# Nanobody replacements against a Flavobacteriales restriction endonuclease

Target, a restriction endonuclease from Flavobacteriales: MIQTIENPETVKELLESIVTHLENRGYENIKADHPDYETPTKFIQQNDESELIPDVTARRNGSKYYFEIAQKTDKKDELVSKWKLLATMAHIKNSQFKVFVPHGSMQFTRRILKQNNIDAGVVSI

Starting nanobody (VHH), numbered sequentially along the chain: EVQLVESGGGLVQPGGSLRLSCAASGRIFSINVMGWYRQAPGKGRELVAGITSSLRPMGYADSVKGRFTISRDNAKNTLYLQMNSLRPEDTAVYYCAFEDFLPDEDVVYVSNYWGQGTLVTVSS

Backbone model:
Amino acid sequence: MIQTIENPETVKELLESIVTHLENRGYENIKADHPDYETPTKFIQQNDESELIPDVTARRNGSKYYFEIAQKTDKKDELVSKWKLLATMAHIKNSQFKVFVPHGSMQFTRRILKQNNIDAGVVSI
Amino acid sequence: EVQLVESGGGLVQPGGSLRLSCAASGRIFSINVMGWYRQAPGKGRELVAGITSSLRPMGYADSVKGRFTISRDNAKNTLYLQMNSLRPEDTAVYYCAFEDFLPDEDVVYVSNYWGQGTLVTVSS
């Protein structure tokens, strides 16, 4: 059991830990929404031209996987819309959408997923 | 532009059946997902079931498994939901939704469409 103690607040440190986690588990072609990585394929909502970039994507055994880092937010509607889209796309690709959850965000994450019927794996970090 | 029209709702006794239909018109890409959602009074909208353009069902809500069947007729651009063994807790406005994905080099364009809803009431 990994106990997530008050990690540094930067997404960069969490992202680097997640990338290492994925590499150790055989994921390849890891892309991330961060300057040090190749940017994941973005989604453009045609009705308002808003852009949506997954936090992390990777491939394993020929399947593309989608990953997000859970952070508490007051903008729950935007988060729900993003996670629903990623879960749908994972299903189309016969893969999975997974959420990495830092210490202190698990209850928030599980509530969002349950209340919105979002099919996602949950990984504590 | 895609338009979605639901039909088939109504009042039905517990244990009864209804078949919902959703006719889609307009430009449709080959990569897409259609789904049924429902919203009960005082609750949020929840996914009931989805189905891909290759006719693969995408997860049924636990509360409807074994009772509801999603299907689609791609030639008619029509989505169906067969609802059997209806219960009072199935009472809701049922919405058809369509999510269309168009890959284009470095991006995926996403279009989301919703119907106006059809009311299903399950009551004695």
């Amino acid at each position: 059991m990994i106990q997530t103690i008050e990690n540094p607040e930067t997404v960069k440190e969490l992202l680097e830990s997640i990338v290492t986690h994925l590499e150790n588990r055989g994921y390849e072609n890891i892309k991330a929404d961060h300057p040090d990585y190749e940017t994941p394929t973005k989604f453009i909502q045609q009705n308002d031209e808003s852009e949506l970039i997954p936090d992390v994507t990777a491939r394993r055994n020929g399947s593309k996987y989608y990953f997000e880092i859970a952070q508490k937010t007051d903008k729950k509607d935007e988060l729900v819309s993003k996670w629903k889209l990623l879960a749908t796309m994972a299903h189309i690709k016969n893969s999975q959408f997974k959420v990495f959850v830092p210490h202190g965000s698990m209850q928030f994450t599980r509530r969002i997923l349950k209340q919105n019927n979002i099919d996602a794996g949950v990984v504590s970090i | 532009e895609v338009q979605l029209v639901e039909s088939g709702g109504g009042l039905v006794q517990p244990g009864g059946s209804l078949r919902l239909s959703c006719a889609a018109s307009g430009r449709i890409f080959s990569i897409n997902v259609m789904g049924w959602y429902r919203q009960a009074p005082g609750k949020g909208r929840e996914l009931v079931a989805g189905i891909t353009s290759s006719l693969r069902p995408m997860g049924y809500a636990d509360s409807v498994k074994g009772r509801f069947t999603i299907s689609r007729d791609n030639a008619k651009n029509t989505l169906y939901l067969q609802m059997n063994s209806l219960r009072p807790e199935d009472t809701a406005v049922y919405y058809c939704a369509f999510e269309d994905f168009l890959p284009d080099e470095d991006v995926v364009y996403v279009s989301n469409y919703w119907g106006q809803g059809t009311l299903v009431t399950v009551s004695s």

All structures and effects on binding here are computed predictions, not measurements.

## Design 1: D106→Q

D106→Q in CDR3 is predicted to diminish binding sharply relative to the starting nanobody, which remains the parent, or best design so far. The aspartate only grazes target T41 and K42, yet the glutamine variant cannot be placed reliably on the target. Such slight contacts do not explain the loss.

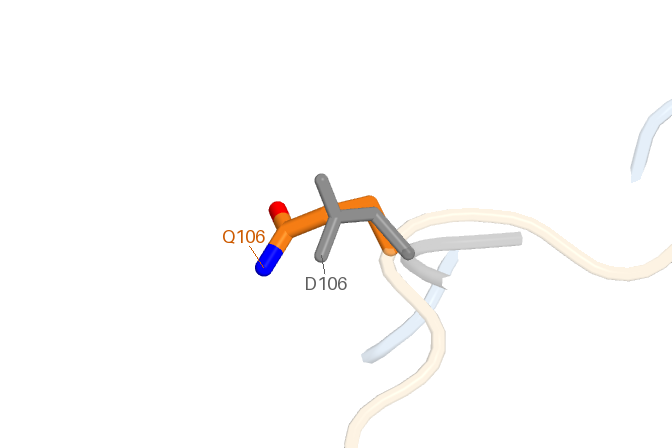
D106→Q, with the old side chain gray and the new one orange; target residues, blue in close-ups, are too distant to appear here. Each close-up shows one of several predicted models, with close polar atoms joined by dashes; only those that persist from model to model count as bonds in the text.

## Design 2: P57→H

With P57→H in CDR2, the modelled interface deteriorates severely. The proline lightly brushes target H91, while the histidine variant has no dependable binding position. Since proline restricts the backbone, its value may lie in shaping the loop.

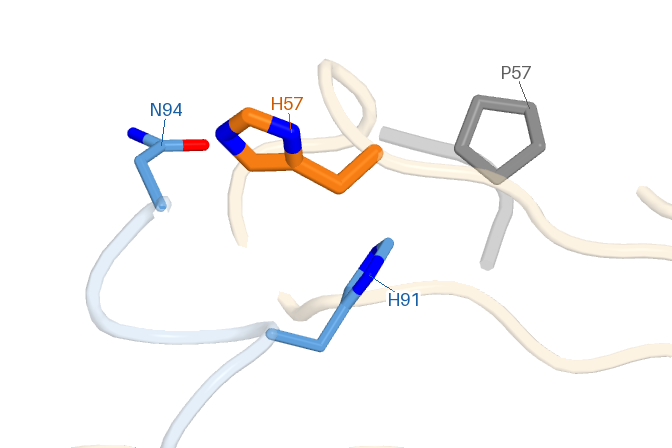
P57→H laid onto the parent's pose, beside target H91 and N94.

## Design 3: V33→A + E99→M + D106→G

Predicted affinity is far lower for V33→A + E99→M + D106→G. In the parent, CDR1 residue V33 rests against target I92, while in CDR3, E99 skims target L85 and T88, and D106 skims T41 and K42. The variant's placement is uncertain, and the loss cannot be assigned to any one replacement.

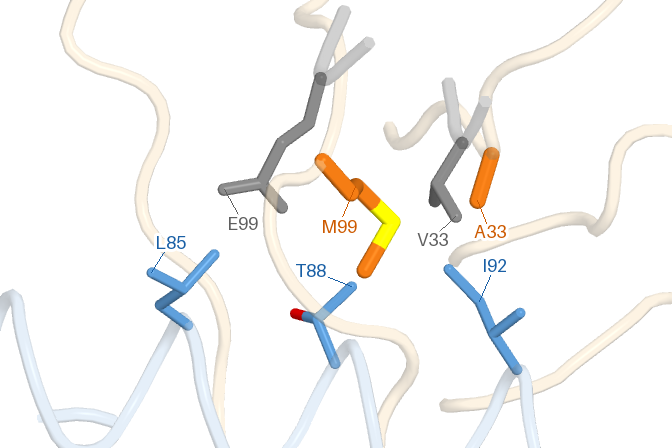
V33→A and E99→M overlaid on the parent's pose, with target L85, T88 and I92.

## Design 4: P103→E

P103→E in CDR3 is predicted to boost binding, and this design becomes the parent. The proline has no persistent partner, whereas the glutamate forms a salt bridge with K93 on a target helix. Pairing a carboxylate with this positive side chain probably accounts for the gain.

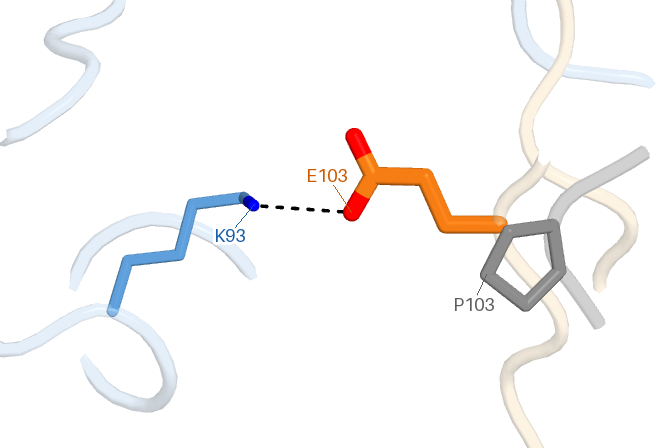
P103→E with target K93.

## Design 5: G59→L

G59→L in CDR2 leaves predicted affinity about level, so the parent keeps glycine. The leucine lies against target loop residue N117, which the glycine scarcely reaches. A hydrocarbon side chain may have little to gain from this polar partner.

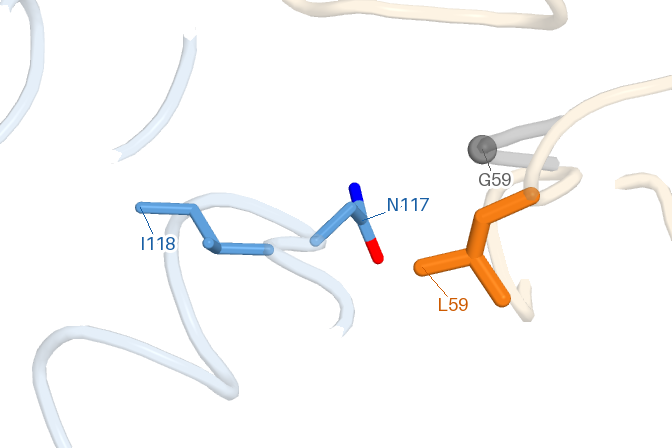
G59→L near target N117 and I118.

## Design 6: E105→G + V107→T

The modelled interface fares much the same with E105→G + V107→T, and neither is kept. Glycine gives up a faint contact with target T41. Threonine retains the valine's contact with target I44 but not K42, while binder D106 gains a backbone hydrogen bond to K42. These small CDR3 changes may offset one another.

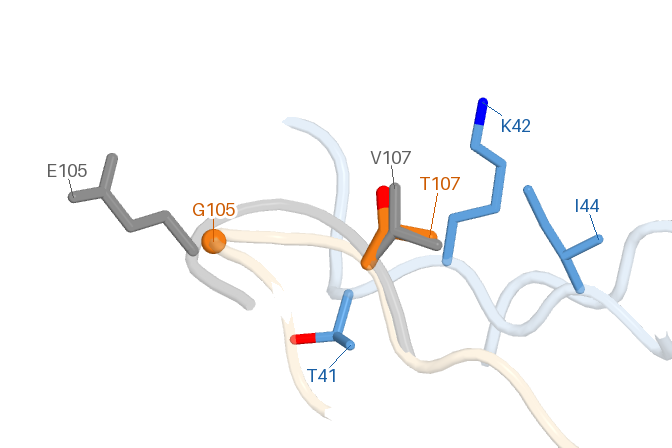
V107→T and E105→G with target T41, K42 and I44.

## Design 7: V110→I

V110→I in CDR3 makes no clear difference to predicted binding, and valine stays. Both residues form backbone hydrogen bonds with target I44 and Q46 and sit against Q45 and L85; isoleucine also reaches F43. The pairing along this target strand uses main-chain atoms, which may be why a slightly larger side chain changes little.

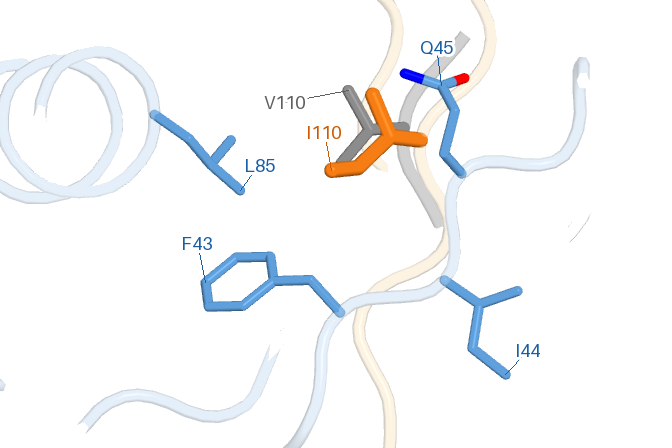
V110→I among target F43, I44, Q45 and L85.

## Design 8: V107→L + S111→T + N112→T

Predicted affinity holds steady with V107→L + S111→T + N112→T, leaving the parent in place. Leucine covers target K42 and I44 as valine does. T111 hydrogen-bonds to target Q46, which the serine only brushes. At binder position 112, a hydrogen bond to target Q45 gives way to one from the backbone to N47, suggesting a roughly even exchange overall.

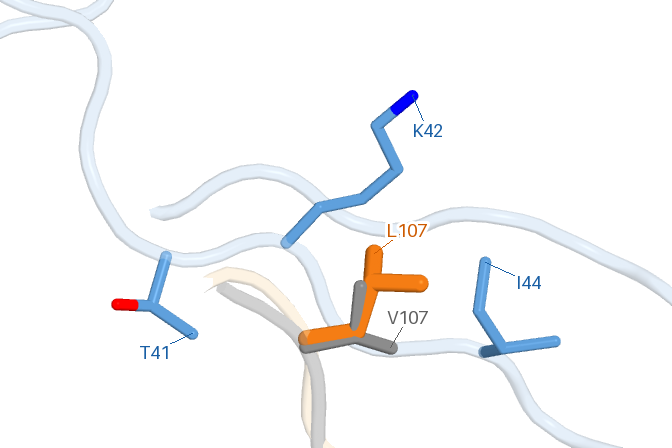
V107→L beside target T41, K42 and I44.

## Design 9: V33→A + T52→D

The modelled interface improves with V33→A + T52→D, and both pass into the parent. Alanine loses the valine's contact with target I92 and just reaches T88. In CDR2, aspartate settles against target H91 and I92, where threonine makes only glancing contact. Binder R56 gains backbone-mediated hydrogen bonds with those two residues, and the backbone of framework L47 bonds to target N117. CDR2 may now sit better on the helix, though neither replacement is isolated as the cause.

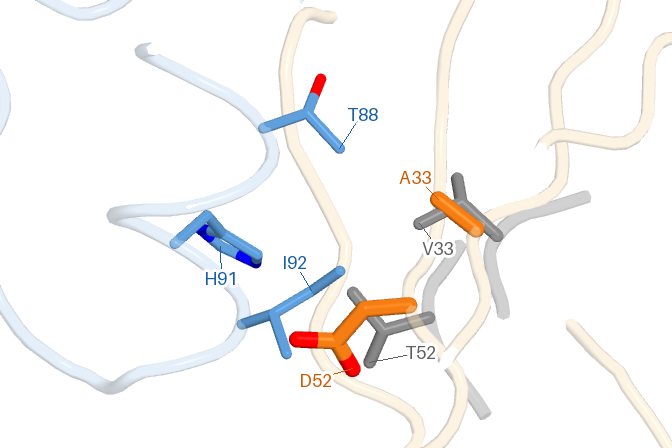
T52→D and V33→A with target T88, H91 and I92.

## Design 10: P57→H + F101→M

P57→H + F101→M is predicted to diminish binding greatly and is dropped. The F101 ring in CDR3 spans target L85, T88, M89 and I92; methionine misses I92, and H57 leans on target N117. The nanobody shifts, gaining contacts at V108 and T111's precursor, S111, but losing those from I31, L47 and D52 to target I92, N117 and H91, respectively. Because P57→H is damaging alone in design 2, methionine's share is unclear.

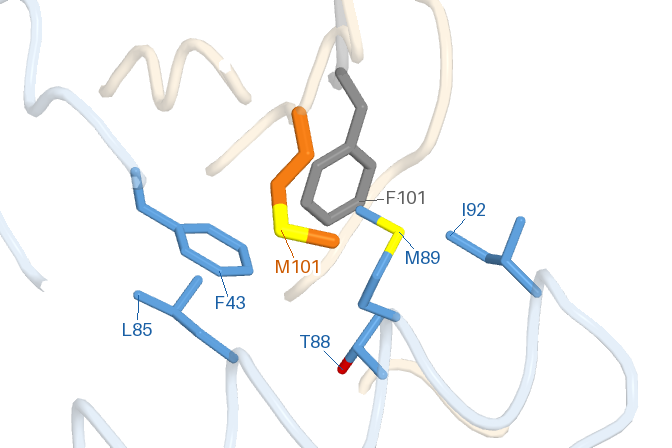
F101→M among target F43, L85, T88, M89 and I92.

## Design 11: D106→G

On its own, D106→G has little effect on predicted affinity and is not adopted. Glycine, like aspartate, only skirts target T41 and K42. The negative charge seems dispensable in this parent, so charge loss is a doubtful explanation for the earlier glutamine result.

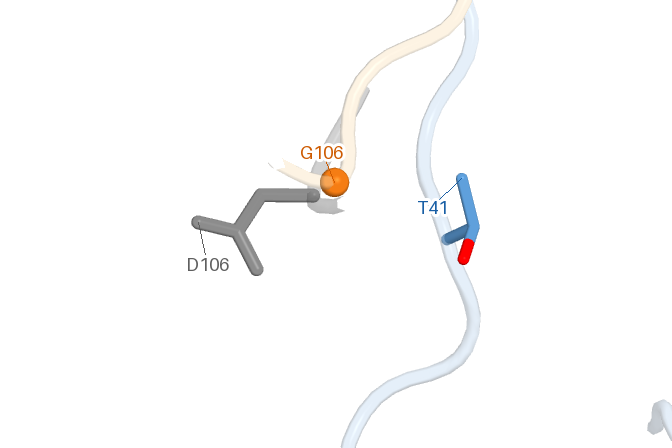
D106→G near target T41.

## Design 12: F101→L

With F101→L, predicted affinity is much lower, and phenylalanine stays. Leucine holds target L85 but loses T88, M89 and I92. The nanobody moves: its N32 meets target T88 and its V108 meets M89, while its I31, L47 and D52 lose contacts. Hydrophobicity alone appears insufficient, and a broad ring is probably needed to span these helical turns.

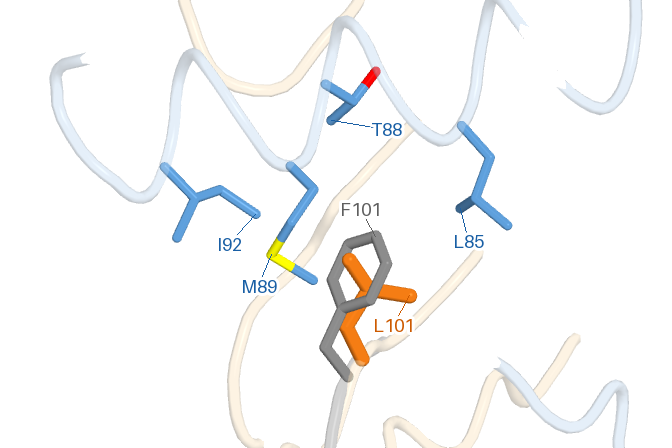
F101→L with target L85, T88, M89 and I92.

## Design 13: R56→S + Y109→H

R56→S + Y109→H leaves predicted binding essentially unchanged, and the parent stands. Serine lacks the arginine's reach to target I92 and N94 but still touches and hydrogen-bonds to H91. Histidine gives up the tyrosine's contact with target I44, stays against Q46 and adds a hydrogen bond there. Smaller polar residues may suffice while these partners remain engaged.

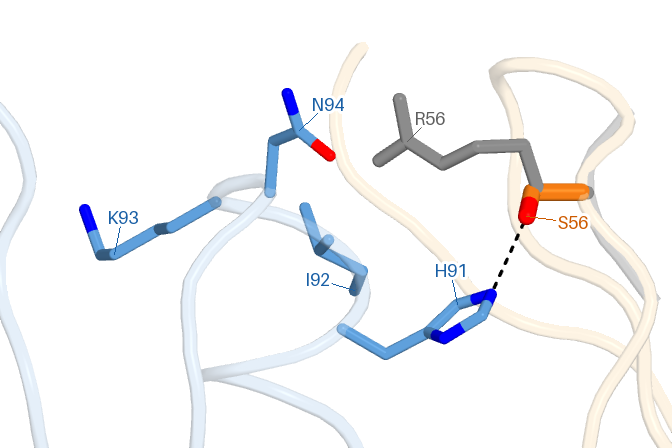
R56→S beside target H91, I92, K93 and N94.

## Design 14: I31→L + S53→N + S111→T

Predicted affinity is higher with I31→L + S53→N + S111→T, which becomes the parent. Leucine in CDR1 preserves the contact with target I92, and N53 in CDR2 edges up to that residue, whereas S53 has no lasting partner. T111 turns a marginal contact with target Q46 into a hydrogen bond, and the backbone of binder N112 bonds to target N47. S111→T also appears in the neutral design 8, so the credit stays with the combination.

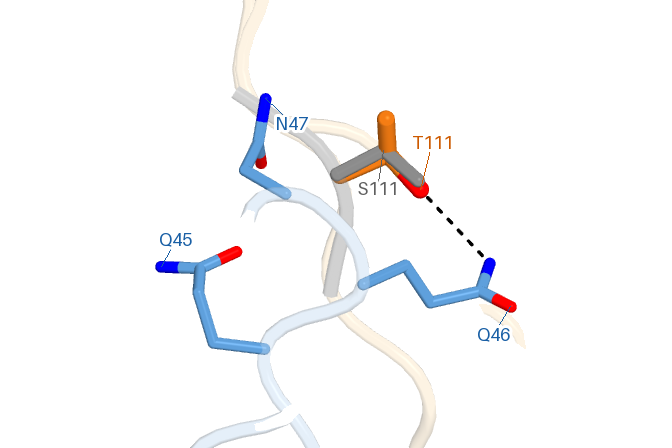
S111→T with target Q45, Q46 and N47.

## Design 15: L31→I + D52→T + E103→P

The modelled interface deteriorates drastically under L31→I + D52→T + E103→P, so these reversions are discarded. In the parent, L31 touches target I92, D52 hydrogen-bonds to H91 and E103 pairs with K93. The variant cannot be positioned with confidence. Removing the salt bridge plausibly contributes, given design 4, but the effects are not separated.

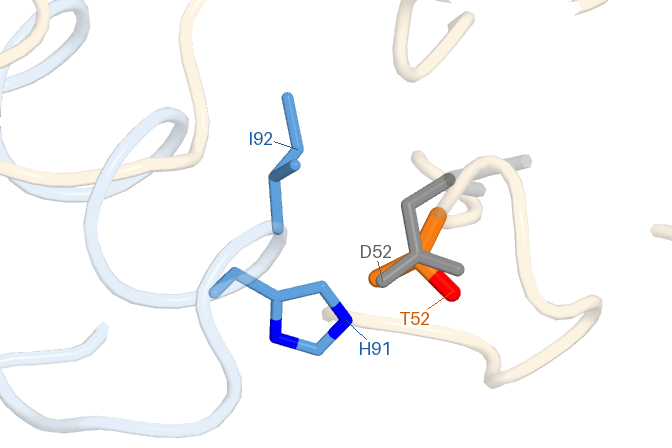
D52→T superimposed on the parent's pose, with target H91 and I92.

## Design 16: D52→E + P57→F + D106→R

D52→E + P57→F + D106→R is predicted to diminish binding and is not kept. Glutamate lies against target H91 and I92 without the aspartate's hydrogen bond, while positions 57 and 106 of the binder remain peripheral. Binder M58 gains contact with target T88, but hydrogen bonds vanish from L47 to target N117 and from R56 to target H91 and N94. The bulkier residues may disturb how CDR2 sits.

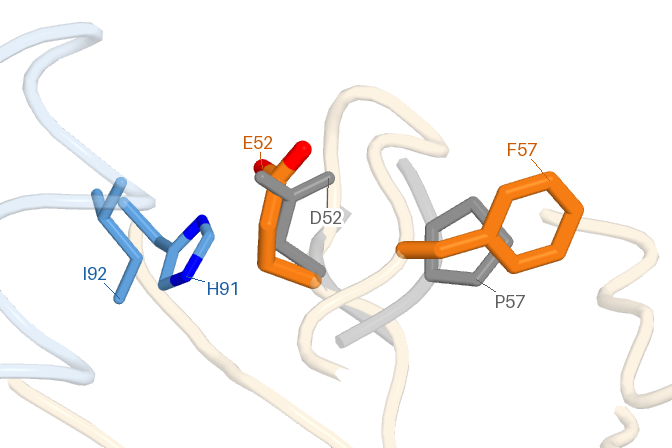
D52→E and P57→F near target H91 and I92.

## Design 17: Y109→E + V110→A

For Y109→E + V110→A, predicted affinity is far lower, and the parent is retained. Y109 normally covers target I44 and Q46, and V110 nestles against F43, Q45 and L85; the variant yields no trustworthy arrangement. Both replacements remove nonpolar surface, which may leave the backbone pairing poorly supported.

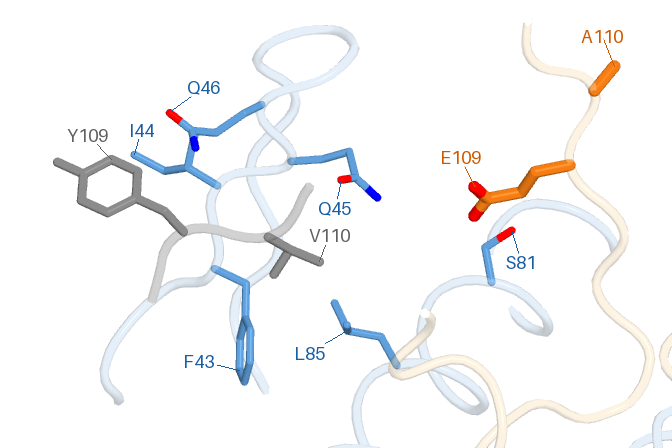
V110→A and Y109→E laid onto the parent's pose, with target F43, I44, Q45, Q46, S81 and L85.

## Design 18: D52→V + V107→Q + V110→Y

Predicted binding is about the same with D52→V + V107→Q + V110→Y, and none is carried forward. V52 contacts target H91 and I92 without the aspartate's hydrogen bond, and Q107 still rests on target K42 and I44. Y110 preserves the valine's contacts and backbone pairing and also lies against I44. Added packing may compensate for the hydrogen bonds lost at binder positions 52, 56 and 112.

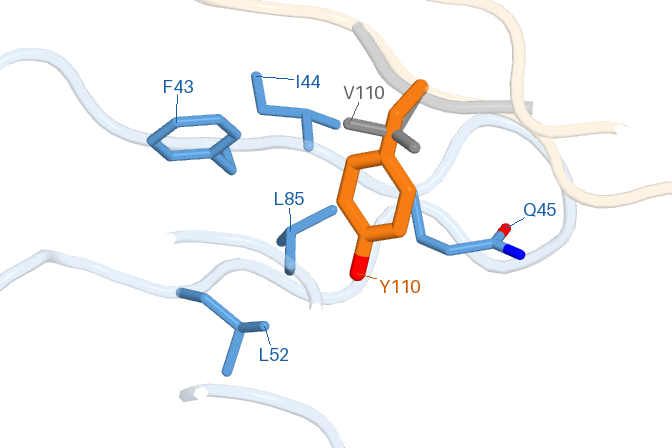
V110→Y among target F43, I44, Q45, L52 and L85.

## What the predictions favor

Design 14 is the best overall, with far higher predicted affinity than the start. It carries I31→L + V33→A + T52→D + S53→N + P103→E + S111→T.

Final sequence: EVQLVESGGGLVQPGGSLRLSCAASGRIFSLNAMGWYRQAPGKGRELVAGIDNSLRPMGYADSVKGRFTISRDNAKNTLYLQMNSLRPEDTAVYYCAFEDFLEDEDVVYVTNYWGQGTLVTVSS

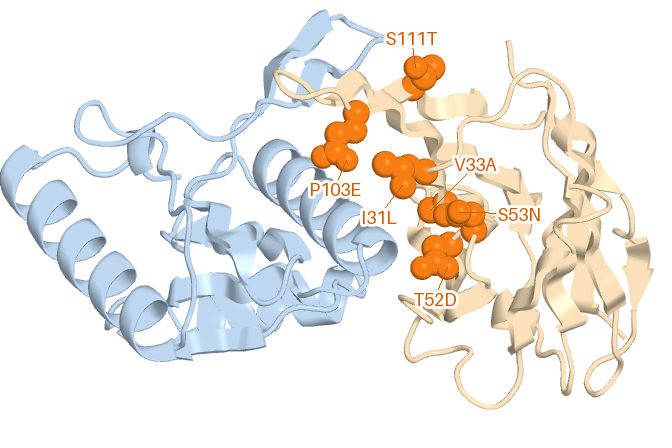
The final complex, with the target pale blue, the binder pale orange and side chains that differ from the start as orange spheres.

On the target helix spanning L85 to K93, the predictions favor a broad aromatic ring at binder position 101 and glutamate at 103, opposite K93. Around target H91 and I92, they favor aliphatic L31 and the pairing of small A33 with D52, although valine at 52 is tolerated in combination. Binder position 56 suits a residue that hydrogen-bonds to H91, with M58 packed alongside. In the framework, L47 bonds to target N117 and D62 forms a salt bridge with K114.

Along target K42 to N47, they favor backbone pairing through binder positions 108 and 110, a ring at 109, a hydrophobic or aromatic side chain at least as large as valine at 110, and hydrogen-bonding residues at 111 and 112. Position 107 accepts varied side chains.

The predictions argue against leucine at 101, histidine at 57, glutamine at 106, glutamate at 109 combined with alanine at 110, and reverting positions 31, 52 and 103 together.